User: A helix tyrosine stands out in this site on a DUF433 domain-containing protein from Cyanophyceae. How do swaps in a nanobody facing it fare?

Target: MCQPESSFHFPDRQAMNMTLDELRTHLLALTPAEKTEIVHLLVQSLGNSWPGIEKVSGVVGGDACLVGTRIPVWDLVQYRHLGASDAKILEAYPQLTATHLAQAWSYAEAHPEEIQRAIEQNEAA

Starting nanobody: QVQLVESGGGLVQPGGSLRLSCAASRSIDGVEIVGWYRQAPGKERESVASHVLGDIENYADSVKGRFTISRDNAKNTVYLQMNSLKPEDTAVYYCTTRDRYERGRSWGQGTQVTVSS

Folding the sequences together gives this model.
């Protein structure tokens, strides 16, 4: 990817008073070089966080967990492999929503080796 | 840590039955997965049966219809009823539990099952 010499920055979210529609209009008006820079920034940012997932030192050994919980993604994946439906998992974990599960499944799909390794380590323990 | 003690193994003729028990040192009511694994000589440990999230049962294809997992939370005990036993069921049988929010599994010491005429 070519890295442009100039930098275009939007203010942080607290300084911006615009809707997504307004932002779209500004983005479409950019020059091709500016658009390339924004695409590069967005691609870089996609690896910074995963919606609803966090790794916190000292929480389940640092494993990927649903944000604000001690529920690791690999645990949920293991239940699914053992035949649990989403509805059954939500019944067992009343603090979770369908959105939490969707985020866990999306994470697991993107990180299959990490999740499989965690499951195997838990079984070997 | 939960300590698990298996019992009920022994020598049985083909076609016979055994009931394995696994006594837990404390309540298993919060345990999300209880299960039985087995290991035959020279083979890797394999899952036999599991009881997941209160009522989901899984069985290895080789034991479906012959083995039944159950548990009695009041007695902190997990059971494996083994019917129509075959020589290929010969193995050391291990009880295992997985608690919610915990990393790792608890394993018992195993009980020997030998199916031989």
């Amino acid at each position: 990817m070519c890295q442009p010499e100039s930098s275009f920055h939007f203010p942080d979210r607290q300084a911006m008073n615009m809707t997504l529609d307004e932002l779209r209009t500004h983005l479409l008006a950019l020059t091709p070089a500016e658009k390339t820079e924004i695409v590069h920034l967005l691609v870089q940012s996609l690896g910074n966080s995963w919606p609803g997932i966090e790794k916190v030192s000292g929480v389940v050994g640092g494993d990927a967990c649903l944000v604000g919980t001690r529920i690791p993604v690999w645990d949920l994946v293991q239940y699914r492999h053992l035949g649990a439906s989403d509805a059954k998992i939500l019944e067992a974990y009343p603090q979770l929503t369908a959105t939490h599960l969707a985020q866990a499944w999306s994470y697991a799909e993107a990180h299959p080796e990490e999740i499989q390794r965690a499951i195997e380590q838990n079984e070997a323990a | 840590q939960v300590q698990l003690v298996e019992s009920g193994g022994g020598l049985v003729q083909p076609g016979g039955s055994l009931r394995l028990s696994c006594a837990a040192s404390r309540s298993i009511d919060g345990v999300e997965i209880v299960g039985w694994y087995r290991q035959a000589p020279g083979k890797e440990r394999e899952s036999v049966a599991s009881h997941v999230l209160g009522d989901i049962e899984n069985y290895a294809d080789s034991v479906k219809g012959r083995f039944t997992i159950s548990r009695d939370n009041a007695k902190n005990t997990v059971y494996l009823q083994m019917n129509s036993l075959k020589p290929e069921d010969t193995a050391v049988y291990y009880c295992t539990t997985r608690d919610r929010y915990e990393r790792g599994r608890s394993w018992g010491q195993g009980t020997q099952v030998t199916v031989s005429s």

Reply: That is the target's Y79, which four nanobody residues touch. Every structure and effect here is predicted, and none comes from measurement. Numbering is sequential along each chain, and each mutant is compared with the baseline, the best design so far.

User: What about R105→S in CDR3? The arginine only grazes target Q78, N122, E123 and A125.

Reply: Computed binding is about level, so the baseline stays. Serine finds no lasting contact, and the arginine probably contributes little here.

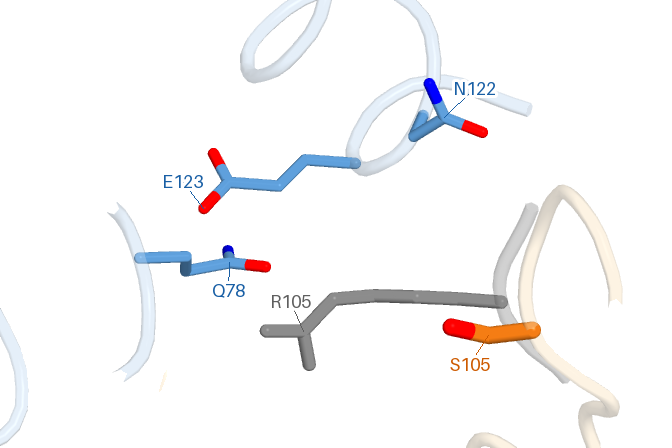
R105→S near target Q78, N122 and E123, with the old side chain gray, the new orange and the target blue. The close-ups each come from a single predicted structure, whose polar contacts are dashed; some don't hold up in repeat predictions, and the text doesn't count them.

User: And L53→N/N58→V/Y101→E? In CDR2, L53 rests on target Y79, K88, I89 and A92, and N58 hydrogen-bonds to target L82's backbone. CDR3's Y101 lies against target R70, I71 and Y93 and bonds to Q95.

Reply: That is a large predicted loss, with no reliable placement. Removing two greasy surfaces and a hydrogen-bonding amide together may be too much.

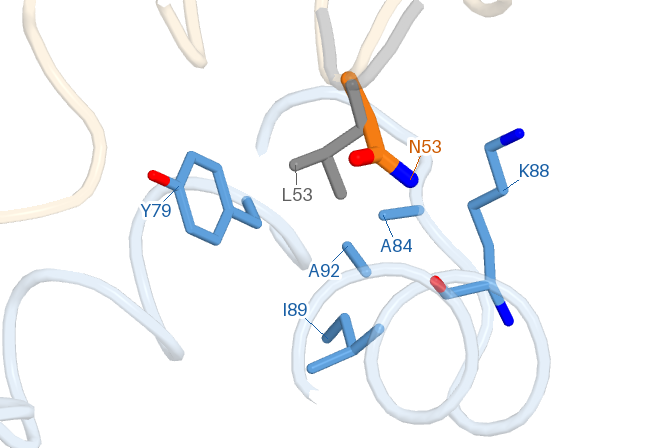
L53→N, overlaid on the earlier pose, near target Y79, K88, I89 and A92.

User: V34→L changes a CDR1 residue with no stable target contact. What happens?

Reply: The predicted effect is neutral. Leucine makes no steady contact either, and valine stays.

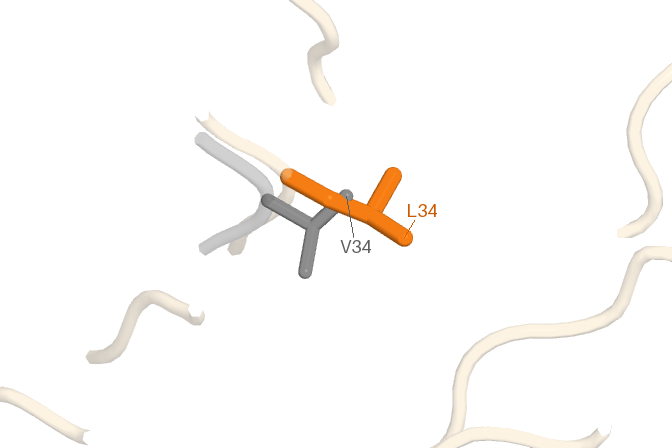
V34→L, with no target residue close enough to draw.

User: CDR3's R98 leans on target W74 and forms a salt bridge with D75. How does R98→Y do?

Reply: It outperforms in silico and becomes the baseline. Tyrosine hydrogen-bonds to target D75 and also touches W74, Q78, Y79 and N122. Broader packing may outweigh the lost charge pair.

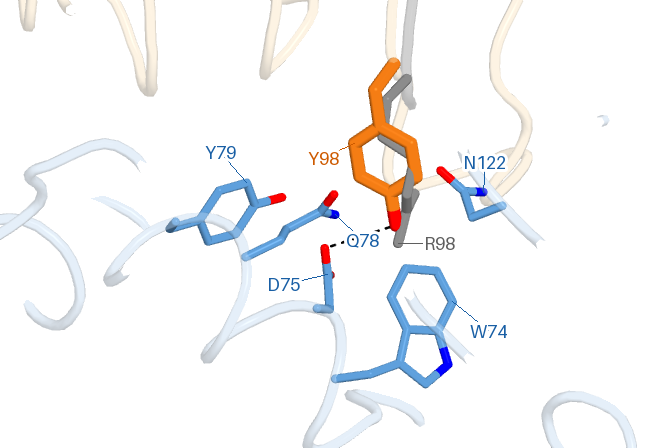
R98→Y among target W74, D75, Q78, Y79 and N122.

User: What of R105→S on this baseline, where the arginine rests against target E123?

Reply: Computed binding goes down sharply, and the pose becomes uncertain. The same swap was neutral earlier, so the Y98 design may depend on that contact.

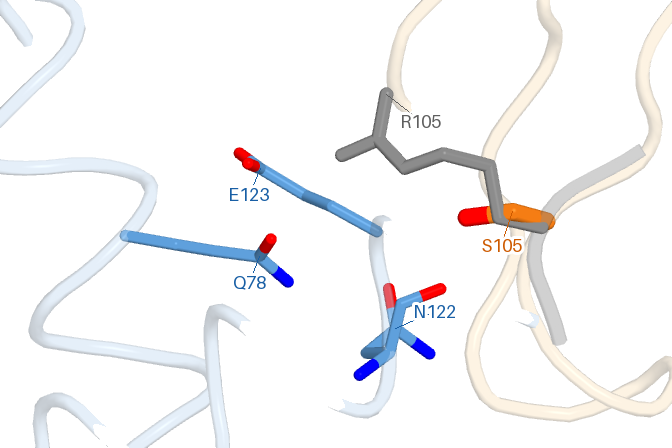
R105→S, overlaid on the earlier pose, near target Q78, N122 and E123.

User: Consider V52→R/I56→A/R100→W. In CDR2, V52 touches target L82, and I56 covers G83, A84 and K88. CDR3's R100 bonds to target A92's backbone and lies on Y93.

Reply: The set is computed to be strongly unfavorable, with no dependable pose. Charge beside a leucine, reduced packing or a bulky indole could each contribute.

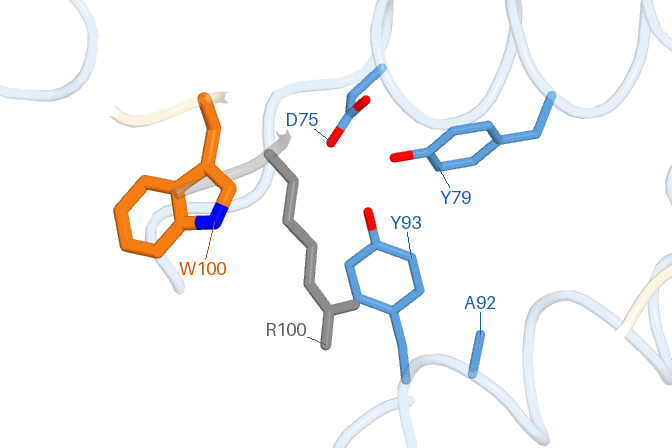
R100→W, overlaid on the earlier pose, near target D75, Y79, A92 and Y93.

User: What does D55→Y do? This CDR2 aspartate pairs with target K88.

Reply: It underperforms badly in silico and has no convincing placement. Tyrosine cannot balance the lysine's charge, so the salt bridge is probably an anchor.

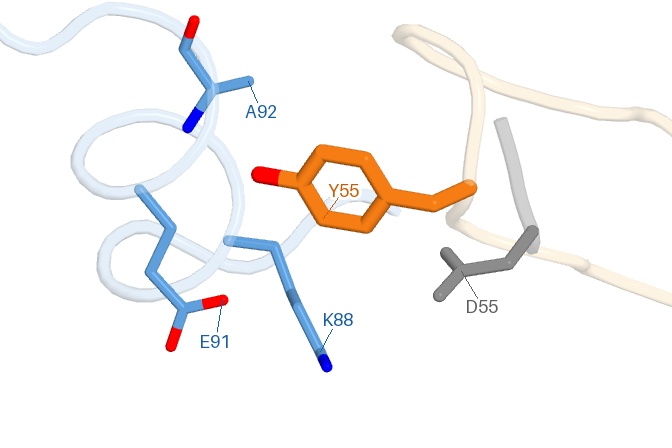
D55→Y near target K88, E91 and A92.

User: And I33→L/N58→F/R100→Y? CDR1's I33 meets target Q78, Y79 and L82, while N58 and R100 bond to the target backbone at L82 and A92.

Reply: The predicted effect is strongly negative, and the geometry is unresolved. The rings may fail to replace those hydrogen bonds, though no swap is isolated.

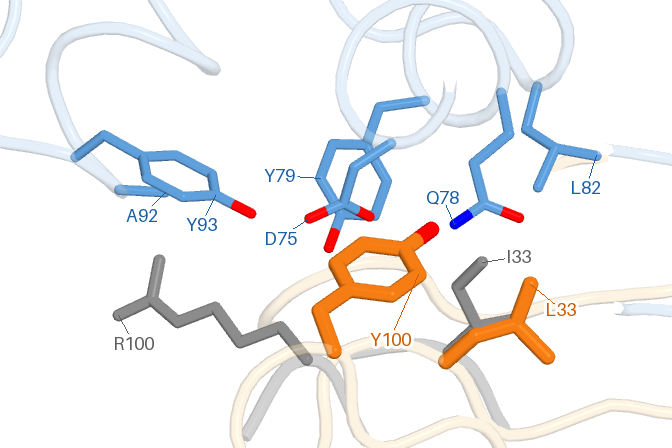
R100→Y and I33→L, overlaid on the earlier pose, near target Y79, L82, A92 and Y93.

User: What about Y98→R/D99→H/R105→S, all in CDR3? Y98 spans the target patch around D75, D99 has no steady contact, and R105 touches target E123.

Reply: This is a predicted gain and the new baseline. R98 regains target D75 and bonds to Q78, while S105 bonds to target N122's backbone. Only H99 separates this design from the neutral R105→S mutant of the start, which suggests it helps, although it has no lasting contact to explain why.

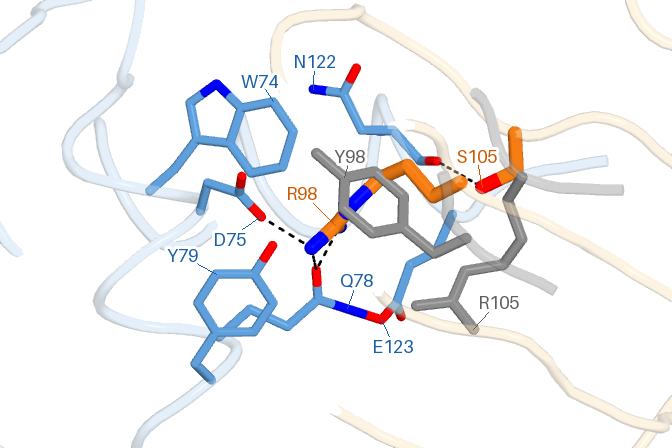
Y98→R and R105→S near target W74, D75, Q78, N122 and E123.

User: In CDR3, G104's backbone hydrogen-bonds to target N122. How does G104→N fare?

Reply: Computed binding goes down. Asparagine only brushes target N122, and S105 loses its bond there. The loop may need glycine's flexibility.

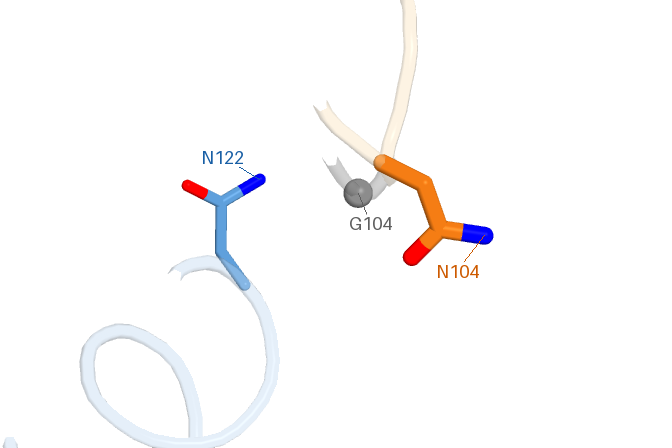
G104→N beside target N122.

User: And L53→F/R103→N/G104→L? L53 meets target Y79 and K88, G104 bonds to target N122, and CDR3's R103 engages target V60, D63 and Q121.

Reply: The mutant underperforms in silico. F53 reaches target A84 and A92 too, but N103 gives up the D63 salt bridge and L104 scarcely meets N122. Those losses may outweigh the extra packing.

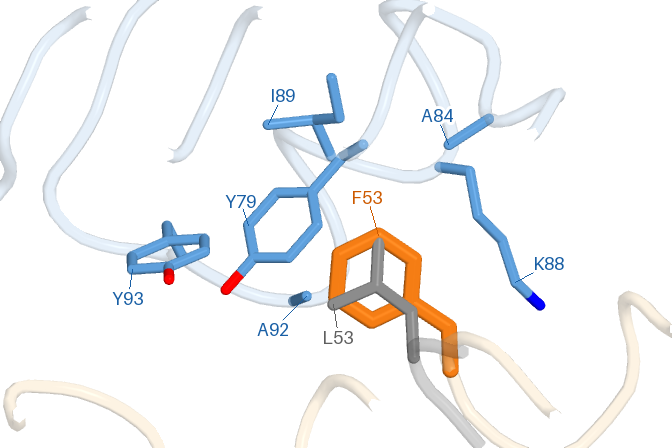
L53→F among target Y79, A84, K88, I89, A92 and Y93.

User: Take D55→G/I56→M/R98→K. D55 pairs with target K88, I56 touches target A84, and R98 holds target W74, D75 and Q78.

Reply: A large predicted loss follows, without a trustworthy pose. Lysine keeps the charge at 98, but glycine removes the acid at 55, a plausible but unisolated cause.

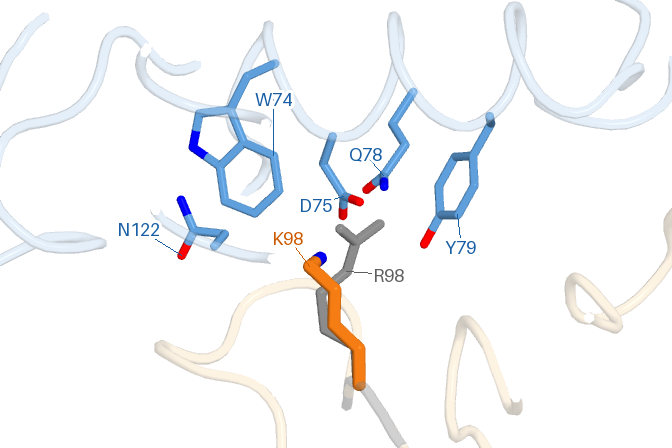
R98→K, overlaid on the earlier pose, near target W74, D75 and Q78.

User: How about N58→I/R98→L/Y101→Q? These hydrogen-bond to target L82, Q78 and Q95 respectively, and R98 also pairs with D75.

Reply: Computed binding goes down steeply, leaving the placement unclear. Isoleucine and leucine side chains cannot hydrogen-bond, and glutamine lacks a ring, so several anchors probably fail together.

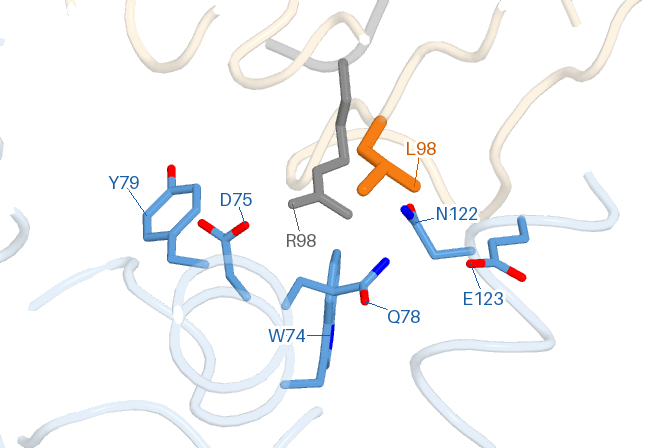
R98→L near target W74, D75, Q78 and Y79.

User: And S50→D/D55→N/G104→F? CDR2's S50 skims target L82, while D55 and G104 hold target K88 and N122.

Reply: This is computed to be highly unfavorable. D50 still only skims target L82, and N55 keeps just a hydrogen bond to K88. F104 lies on target N122 and A125, but the backbone bond disappears. Weakening both sites may explain it.

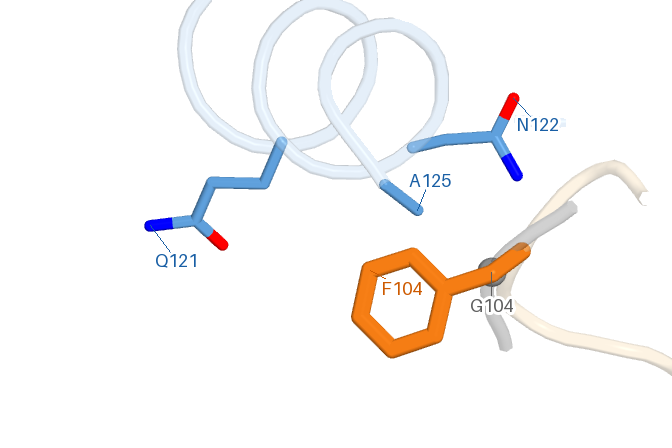
G104→F near target Q121, N122 and A125.

User: What does R103→N do alone? The arginine touches target V60, pairs with D63 and bonds to Q121.

Reply: The predicted effect is negative. Only the contact with target V60 survives, presumably because asparagine is short and uncharged.

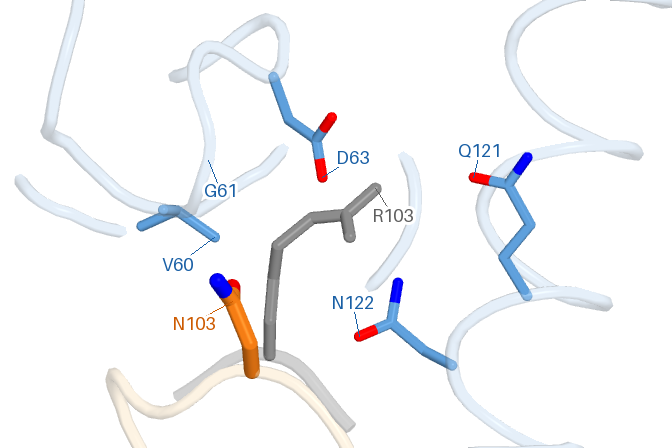
R103→N near target V60, D63 and Q121.

User: CDR1's E32 rests against target Y79. What about E32→T?

Reply: Computed binding goes up, making this the baseline. Threonine both touches target Y79 and hydrogen-bonds to it, while I33 gains target Q78 and L82, and L53 gains I89. A small neutral residue may let the loops settle closer.

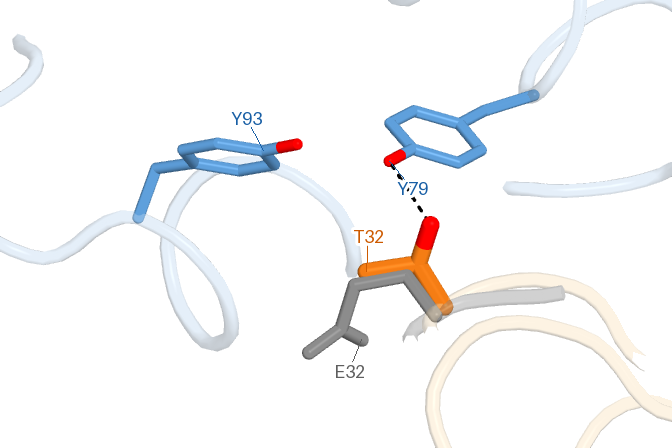
E32→T beside target Y79 and Y93.

User: And L53→I/R98→Y/S105→T? L53 sits on target Y79, K88 and I89, R98 on W74 and D75, and S105 bonds twice to target N122's backbone.

Reply: The predicted loss is large, with no credible pose. Y98 helped earlier alongside R105 but fared badly with S105, so it may again lack the right partner. The two beta-branched replacements could also fit poorly.

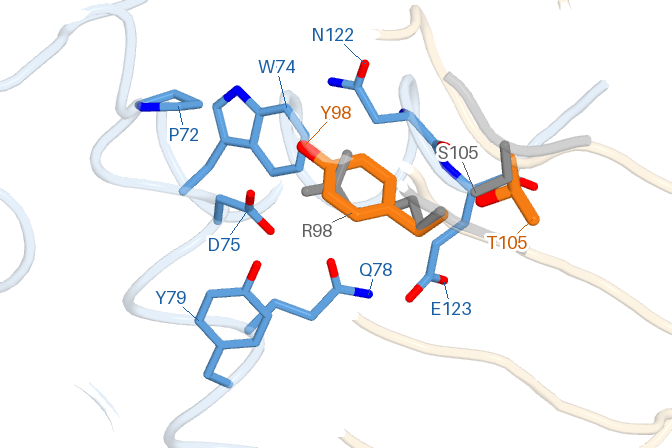
R98→Y and S105→T, overlaid on the earlier pose, near target W74, D75, N122 and E123.

User: What of L53→F/Y101→F/S105→N? L53 and S105 have those same partners, and Y101 covers target R70, I71 and Y93 and bonds to Q95.

Reply: It underperforms in silico. F53 spreads further and F101 keeps its packing, adding a backbone bond to target R70. However, the Q95 bond goes, as does one bond to target N122, so the missing hydroxyls may matter.

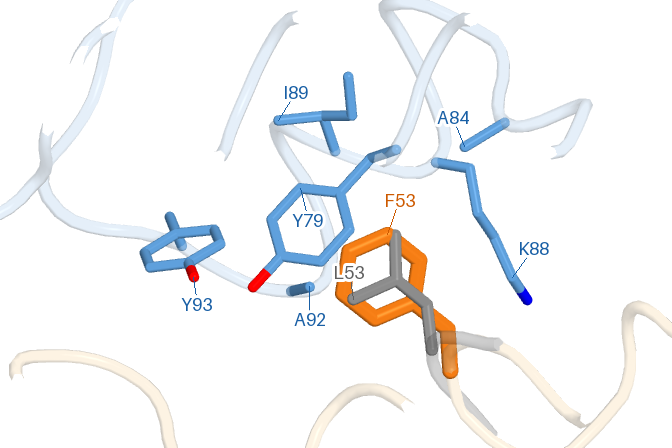
L53→F among target Y79, A84, K88, I89, A92 and Y93.

User: Which design is best overall?

Reply: The one carrying E32→T/D99→H/R105→S. It is a large predicted gain over the start, and its modelled interface is moderately confident.

Final nanobody: QVQLVESGGGLVQPGGSLRLSCAASRSIDGVTIVGWYRQAPGKERESVASHVLGDIENYADSVKGRFTISRDNAKNTVYLQMNSLKPEDTAVYYCTTRHRYERGSSWGQGTQVTVSS

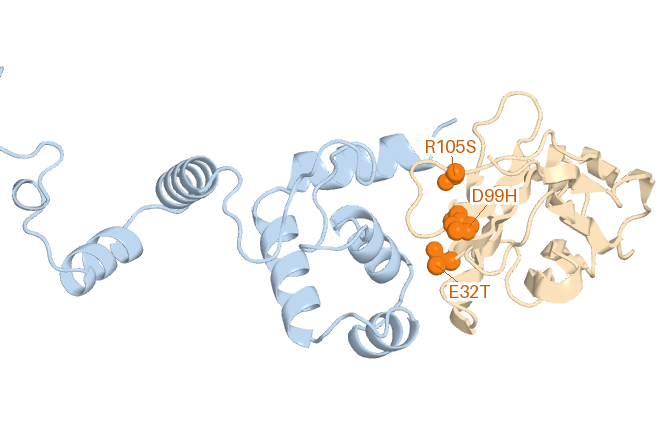
The final complex, with the target pale blue, the nanobody pale orange and changed side chains as orange spheres.

User: What does this target want from a binder?

Reply: Around target Y79 and L82, the predictions favor a small hydroxyl at nanobody position 32 and aliphatic packing from I33, V52 and L53. They favor complementary charges, with nanobody D55 facing K88, R98 facing D75 and R103 facing D63. Tyrosine also suits 98, but only with R105 in these mutants. Near target N122 they favor glycine at 104 and, with R98, serine at 105, while H99 seems to help indirectly.

Nanobody N58, R100 and Y101 supply hydrogen bonds that look worth keeping, though they were changed only in combinations. The predictions argue against removing the acid at 55, shortening R103, putting a side chain at 104, or trading polar anchors for more greasy surface.